# Mutating a nanobody against an Erysipelotrichales heme-degrading domain-containing protein

The nanobody covers a mixed surface of helices, strands and loops on a heme-degrading domain-containing protein from Erysipelotrichales. Tryptophans and leucines offer nonpolar patches there, with acidic and basic side chains around them. All structures here are modeled, so every effect on binding is a prediction rather than a measurement.

Target sequence: MEELLQLEKDLSFISFDHEDAYHLGQMLVDKVNTQNLKPLRIRIVLNHDIVFQYLMNGKNGEEWLNRKQKTVEMFEHSSYYIWTCQETNHQYDKYLDDDSMAICGGGFPLIVNDEIIGCCIVSGLQHDQDHQIIVDCLKELKRKKEDL

Starting nanobody: EVQLVESGGGLVQAGDSLRLSCTASGRTLSFNPVAWFRQAPGKEREFVSVIFPESDTTDYADSVRGRFSISADSAKNTVYLQMNSLKPEDTAVYYCAVSPRPDYETPSLPERYRHWGQGTQVTVSS

Predicted starting complex, target first:
Amino acid sequence: MEELLQLEKDLSFISFDHEDAYHLGQMLVDKVNTQNLKPLRIRIVLNHDIVFQYLMNGKNGEEWLNRKQKTVEMFEHSSYYIWTCQETNHQYDKYLDDDSMAICGGGFPLIVNDEIIGCCIVSGLQHDQDHQIIVDCLKELKRKKEDL
Amino acid sequence: EVQLVESGGGLVQAGDSLRLSCTASGRTLSFNPVAWFRQAPGKEREFVSVIFPESDTTDYADSVRGRFSISADSAKNTVYLQMNSLKPEDTAVYYCAVSPRPDYETPSLPERYRHWGQGTQVTVSS
Repeated sequence: MEELLQLEKDLSFISFDHEDAYHLGQMLVDKVNTQNLKPLRIRIVLNHDIVFQYLMNGKNGEEWLNRKQKTVEMFEHSSYYIWTCQETNHQYDKYLDDDSMAICGGGFPLIVNDEIIGCCIVSGLQHDQDHQIIVDCLKELKRKKEDL
Repeated sequence: EVQLVESGGGLVQAGDSLRLSCTASGRTLSFNPVAWFRQAPGKEREFVSVIFPESDTTDYADSVRGRFSISADSAKNTVYLQMNSLKPEDTAVYYCAVSPRPDYETPSLPERYRHWGQGTQVTVSS
């Protein structure tokens, strides 16, 4: 649990704009194609606006994106951290039958200067793999931005 | 209120096929894992198959793998179990169940499922 909270801090940014969101979305698509993963649903939200959304071939509907986004926005952590808290401490029992949310991996807050300004949402793999692909792409994006 | 209704059971001969349906009201089946379980007289409820709607993946008990196929029709809010090459050992009451959790953890445990149907009888004669 503490490791997942530290990960959110480690993957925070000094700046994150719409161009960064577009690149992150492309990186996610590229990772699926290069690793021969199952297709994804992808959404990136900044300041309550969807600034990137892409449903890869074979995926339909945005309900999973809506559910994971609400989970991140309401609880202000990655949805995998929320899932871990539920598995360990039963912290979210009253939300288990709430179809408007999804307590599982694949949602990650976008943090700029210690403030949550949006989220990156992925759906289509096992939930821990949905989480991990976001983490991997955020690490890569952060490294590229810091080299500039 | 969540209600699950199974249908499609019956009496068949060994080697025949049947297709079971599980239709839901009060909950969208495409949001969380849906499983089939079965219970023969005097035995514990046994896992048969599960579908994970987020990733469109399926899993099966070893005793039915290759003979049974689970699928979903989200427009009809229905999950199907196609049962081919039926054996007398497949005789049981078949139940569908819906998990309150979207994750893949422990799908074979009945405890993971909150809402259950009433069951449909499948009888396979020699």

Numbering is sequential along each chain and follows no antibody scheme. At the start, the binder's CDR1 meets target Glu63, Arg67, Asp97 and Asp99. CDR2 reaches target Lys38, Trp64, Lys68 and Ser123, while CDR3 lies against target Trp83, Glu87, Leu96 and Cys104. Each round mutates the binder and compares the result with the best design so far.

## Round 1: CDR2 and CDR3

The combination p.Ser55Trp + p.Pro100Val + p.Tyr104Lys is computed to be strongly unfavorable. In the starting binder, Ser55 touches target Leu125 and hydrogen-bonds through its backbone to Lys38. Binder Pro100 rests on target Leu96, and binder Tyr104 on target Gln126. The variant cannot be placed reliably, so its contacts are unknown. Added bulk or lost proline rigidity could be responsible, but neither is tested alone.

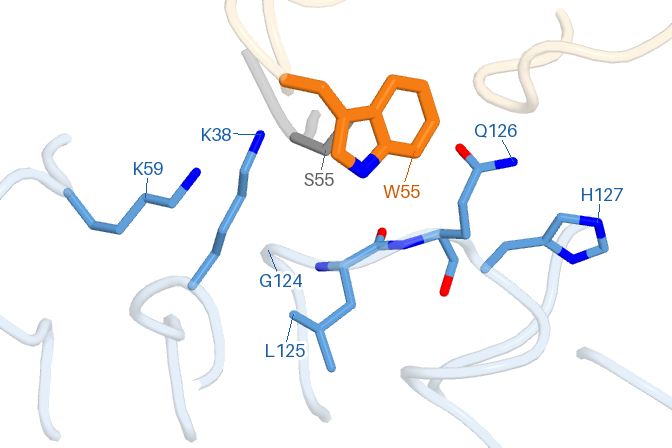
Close-up of p.Ser55Trp with target Lys38, Leu125 and Gln126, showing the old side chain in gray, the new one in orange and target residues in blue. The close-ups each come from a single predicted structure, whose polar contacts are dashed; the text follows the consensus of the predictions, so the two can differ.

## Round 2: CDR1

On its own, p.Phe31Tyr is computed to be neutral. Tyrosine keeps phenylalanine's packing on target Glu63 and Asp99 and its backbone hydrogen bond to Arg67, and now also packs against that arginine. This polar patch appears to accept either ring, and the starting design stays.

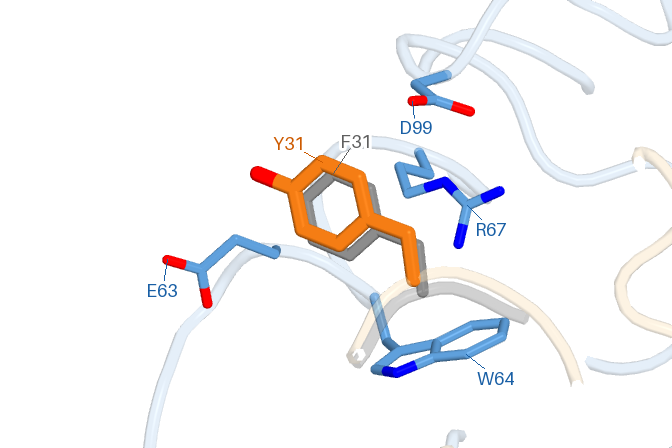
The p.Phe31Tyr site with target Glu63, Trp64, Arg67 and Asp99.

## Round 3: CDR3

The mutation p.Arg101Gln is computed to be favorable and is carried forward. Arginine's salt bridge to target Glu87 becomes a hydrogen bond, and glutamine also packs on target Leu96. A shorter, uncharged side chain may fit better beside that leucine. Elsewhere, binder Glu54 gains a hydrogen bond to the target Gly124 backbone, and binder Thr57 meets target Gln126. Binder Phe31 trades contact with target Asp99 for Trp64, while CDR1 loses its hydrogen bonds to target Arg67.

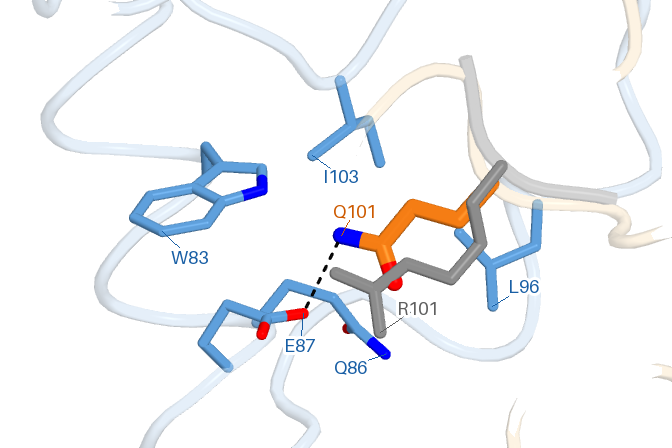
View of p.Arg101Gln with target Glu87, Leu96 and Ile103.

## Round 4: CDR3

A strongly unfavorable effect is computed for p.Tyr104Arg. The tyrosine only grazes target Trp83 and Glu87, and the arginine finds no lasting partner. Binder Gln101 leaves target Glu87 for Leu96 and Ile103 backbone bonds, and binder Glu54 loses its bond to target Gly124. In this setting, the new charge seems to disturb the interface without earning a salt bridge.

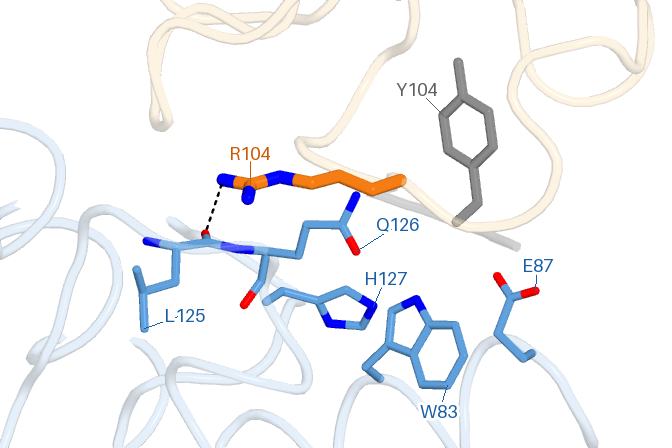
The p.Tyr104Arg site with target Trp83, Glu87 and Gln126.

## Round 5: CDR2 and CDR3

Together, p.Phe52Ile + p.Glu54Gly + p.Asp56Asn + p.Pro102Thr are computed to be highly unfavorable. No dependable binding pose emerges. Binder Phe52 and Asp56 have little or no target contact to lose. Binder Glu54, however, pairs with target Lys68 and hydrogen-bonds to Ser123 and Gly124, while binder Pro102 sits against target Trp64, Ala102, Ile103 and Cys104. Losing these anchors is the likeliest cause, though their shares cannot be separated.

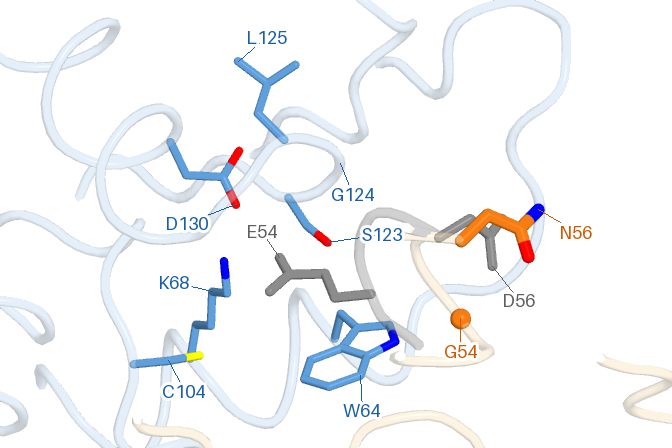
The p.Glu54Gly and p.Asp56Asn sites, laid onto the earlier design's pose, with target Trp64, Lys68 and Ser123.

## Round 6: CDR1 and CDR2

The set p.Arg27His + p.Phe31Tyr + p.Pro53Ala + p.Glu54Lys is computed to be very unfavorable. Again the model finds no trustworthy placement. Binder Phe31 packs on target Trp64 and Arg67 beforehand, and binder Pro53 just brushes that tryptophan. The charge changes are more suspect: histidine is unlikely to keep binder Arg27's salt bridge to target Asp99, and lysine at 54 would be expected to repel target Lys68.

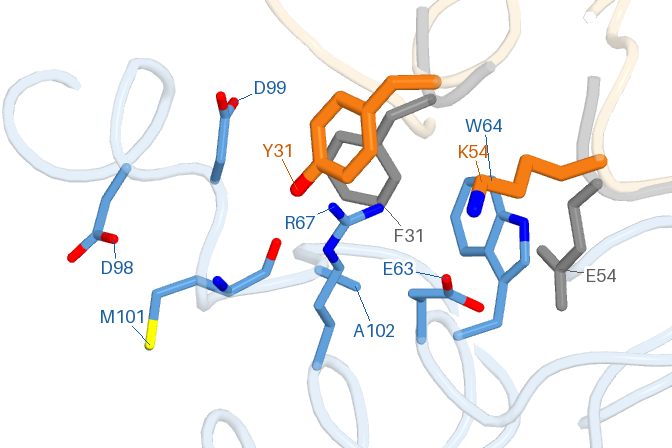
The p.Glu54Lys and p.Phe31Tyr sites, superimposed on the earlier design's pose, with target Glu63, Trp64, Arg67 and Asp99.

## Round 7: CDR2

For p.Asp56Pro, the computed effect is strongly unfavorable. Aspartate lightly touches target Lys38, whereas proline makes a backbone hydrogen bond to it. Farther away, binder Gln101 again abandons target Glu87, and binder Pro102 loses target Ile103. The local contacts do not explain so large a penalty; proline's restricted backbone may distort the loop.

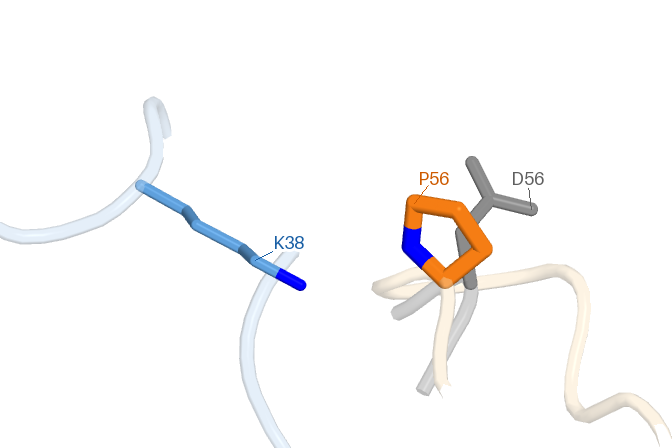
View of p.Asp56Pro with target Lys38.

## Round 8: CDR2

The mutation p.Thr57Glu is computed to be unfavorable. Glutamate keeps threonine's packing on target Gln126 and adds a salt bridge to target Lys38. Meanwhile, binder Phe31 comes off target Trp64 and Arg67, and binder Gln101 loses its bond to target Glu87. The new ion pair apparently does not repay these losses, even with binder Asn32 bonding to target Arg67 again.

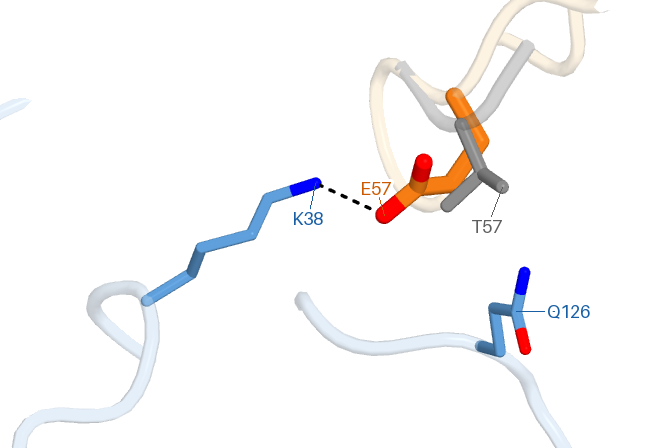
The p.Thr57Glu site with target Lys38 and Gln126.

## Round 9: All three CDRs

Combined, p.Arg27His + p.Ser55Asn + p.Gln101Arg are computed to be strongly unfavorable. The variant has no credible pose. It removes the arginine that pairs with target Asp99, enlarges the serine beside target Leu125 and Gln126, and reverses the gain of round 3 near target Leu96. The changes at 27 and 101 offer plausible causes, and the asparagine's own effect is unknown.

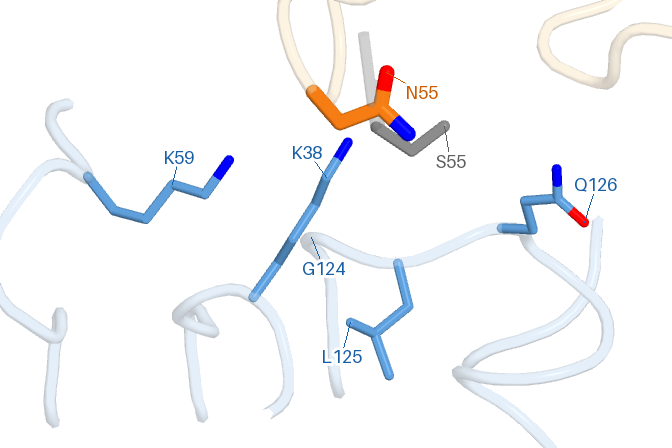
View of p.Ser55Asn with target Lys38, Gly124, Leu125 and Gln126.

## Round 10: CDR3

A favorable effect is computed for p.Asp103Tyr, which joins the best design so far. Aspartate packs on target His127 and hydrogen-bonds through its backbone to Trp83, yet tyrosine merely skims target Glu87. These contacts do not account for the gain. Removing a negative charge may help, since binder Asp103 lies close to target Glu87 in the starting model.

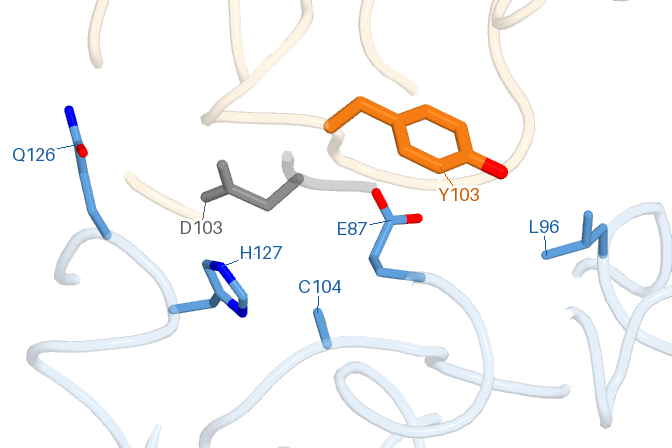
The p.Asp103Tyr site with target Glu87, Cys104 and His127.

## Round 11: CDR1

The mutation p.Asn32Gln is computed to make no real difference and is not kept. Asparagine has no persistent contact at this stage, while the longer glutamine hydrogen-bonds to target Asp99. Binder Glu54 also adds backbone bonds to target Ser123 and Gly124. Such bonds may do little more than replace those made with water.

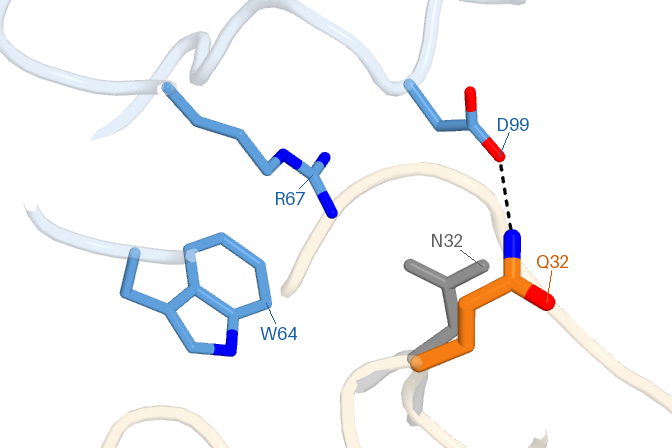
View of p.Asn32Gln with target Trp64, Arg67 and Asp99.

## Round 12: All three CDRs

The outcome computed for p.Arg27Tyr + p.Ser55Glu + p.Tyr103Met is highly unfavorable. Binder Tyr27 loses arginine's salt bridge to target Asp99 and gains nothing in return. Binder Glu55 keeps serine's contacts with target Lys38 and Leu125 and adds Gln126, but forms no ion pair. Binder Met103 gives up the faint contact with target Glu87. The missing salt bridge is the clearest loss, although it is not isolated.

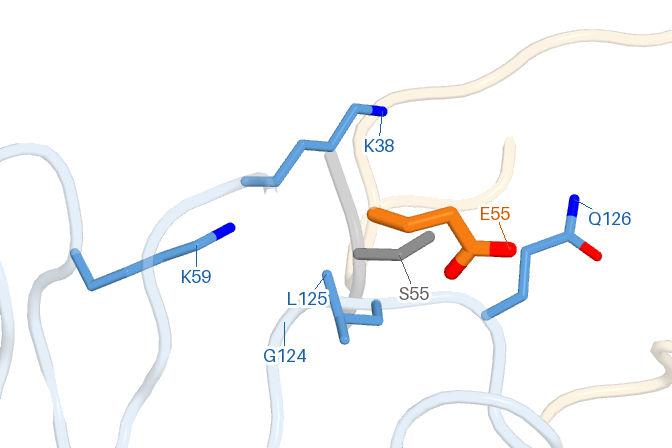
The p.Ser55Glu site with target Lys38, Leu125 and Gln126.

## Round 13: All three CDRs

As a group, p.Asn32Lys + p.Glu54Met + p.Tyr103Val + p.Arg112Asn are computed to be very unfavorable. Binder Lys32 gains a salt bridge to target Asp99, and binder Val103 packs on target Trp83, Cys104 and His127. Binder Met54 still rests on target Trp64 but cannot make glutamate's bonds to Lys68, Ser123 and Gly124. Binder Asn112 forfeits arginine's salt bridge to target Glu87. The new contacts seem unable to replace the lost polar ones.

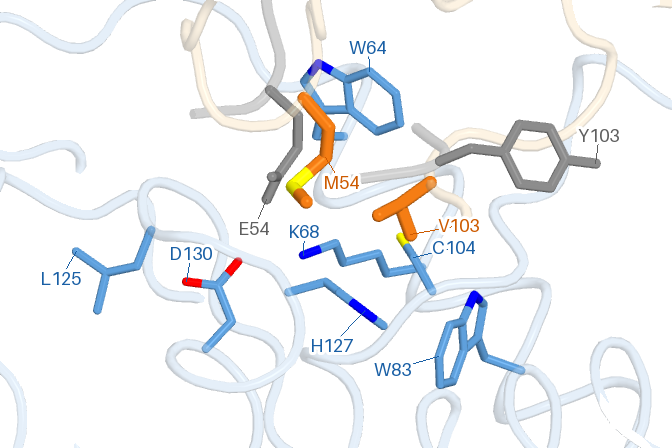
View of p.Glu54Met and p.Tyr103Val with target Trp64, Lys68, Trp83, Cys104 and His127.

## Round 14: CDR1

The computed effect of p.Phe31Met is neutral, and phenylalanine stays. Methionine keeps the packing on target Glu63 and adds Trp64. Binder Glu54 gains a backbone bond to target Lys59 but loses its Gly124 bond and its packing on Lys68. Position 31 appears to tolerate a large uncharged side chain with or without a ring.

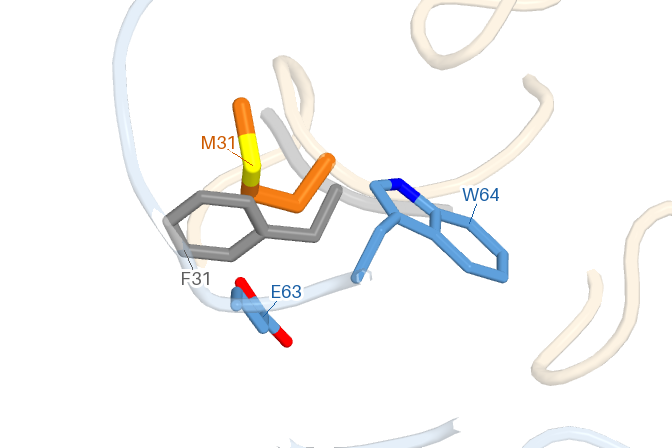
The p.Phe31Met site with target Glu63 and Trp64.

## Round 15: CDR2

The small change p.Ser55Ala is computed to be unfavorable. Alanine retains both the backbone hydrogen bond to target Lys38 and the packing on Leu125, so the contacts leave the result unexplained. A polar side chain may support the loop's shape or suit this partly polar surface.

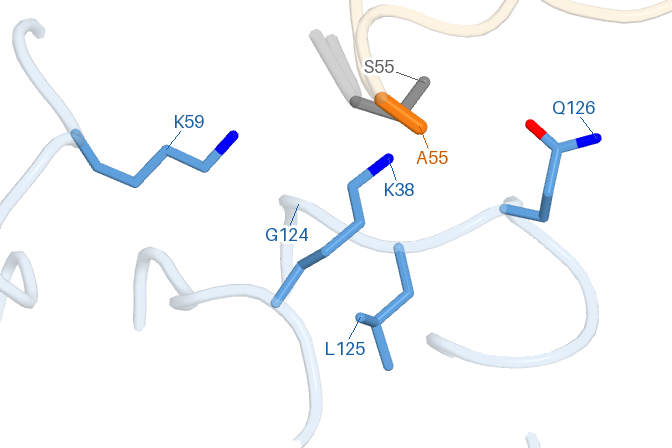
View of p.Ser55Ala with target Lys38, Leu125 and Gln126.

## Round 16: CDR1 and CDR3

Together, p.Phe31Tyr + p.Gln101Leu + p.Tyr104Arg are computed to be favorable, and all are carried forward. Binder Tyr31 extends its packing from target Glu63 to Arg67 and Asp99. Binder Leu101 keeps target Leu96 and adds Ile103, a natural match for a hydrophobic side chain. Binder Arg104 forms a salt bridge with target Glu87, which tyrosine did not touch and binder Arg112 now releases. Binder Arg27 also regains target Asp97.

The same arginine at 104 is strongly unfavorable in round 4, so its value probably depends on its neighbors. With binder Asp103 and Gln101 replaced, it may have freer access to target Glu87. No single mutation can take the credit.

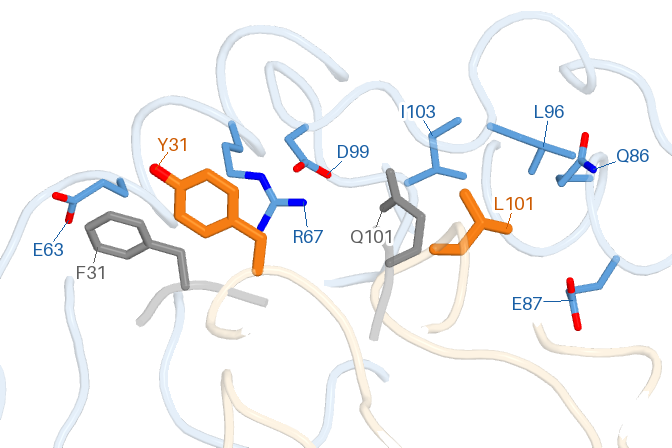
The p.Gln101Leu and p.Phe31Tyr sites with target Glu63, Arg67, Leu96, Asp99 and Ile103.

## Round 17: All three CDRs

The combination p.Pro33Met + p.Ser55Asn + p.Thr57Ser + p.Glu105Asn is computed to be favorable and is retained. Binder position 33 stays out of contact, and serine at 57 preserves threonine's hydrogen bond to target Gln126. Binder Asn55 exchanges serine's contacts for packing on target Lys38 and a hydrogen bond to the Gly124 backbone. Binder Asn105 stays on target Trp83 and turns a close approach of like charges into an added hydrogen bond with Glu87. Relief of that repulsion is a plausible contributor, though untested alone.

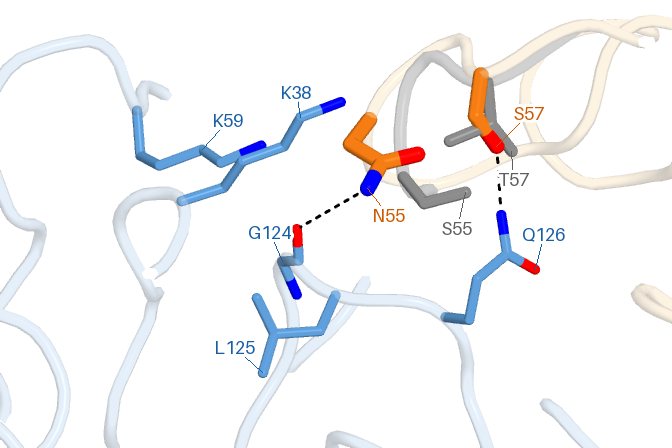
View of p.Ser55Asn and p.Thr57Ser with target Lys38, Gly124 and Gln126.

## The resulting design and the target's preferences

The round 17 design is the best overall. It is computed to be far more favorable than the start, and its interface is modeled with confidence.

Final nanobody: EVQLVESGGGLVQAGDSLRLSCTASGRTLSYNMVAWFRQAPGKEREFVSVIFPENDSTDYADSVRGRFSISADSAKNTVYLQMNSLKPEDTAVYYCAVSPLPYRNTPSLPERYRHWGQGTQVTVSS

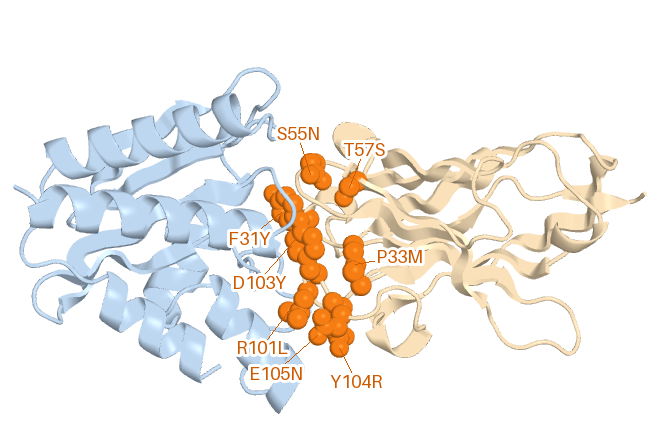
The whole final complex, with the target in pale blue, the binder in pale orange and side chains that differ from the start as orange spheres.

The predictions favor binder arginines at 27 and 114 against target Asp97, with Arg27 also reaching Asp99. They favor glutamate at binder position 54, facing target Lys68, Ser123 and Gly124 despite nearby Asp130. Every variant replacing Arg27 or Glu54 fares much worse, although each also carries other mutations.

In CDR3, the favored pattern is nonpolar at binder positions 100 to 102, with Pro100, Leu101 and Pro102 covering target Leu96, Ile103, Trp64 and Cys104. Binder Tyr103 ends up against target Cys104 and His127. Target Glu87 is best met by binder Arg104 and Asn105, with no acidic neighbors. Binder position 31 accepts a large uncharged residue near target Glu63 and Trp64, while 55 and 57 suit small, neutral polar ones.

The predictions argue against proline at binder position 56, glutamate at 57, alanine at 55, and arginine at 104 without supporting changes nearby. An added salt bridge or hydrogen bond does not by itself improve predicted binding, particularly when contacts elsewhere are lost.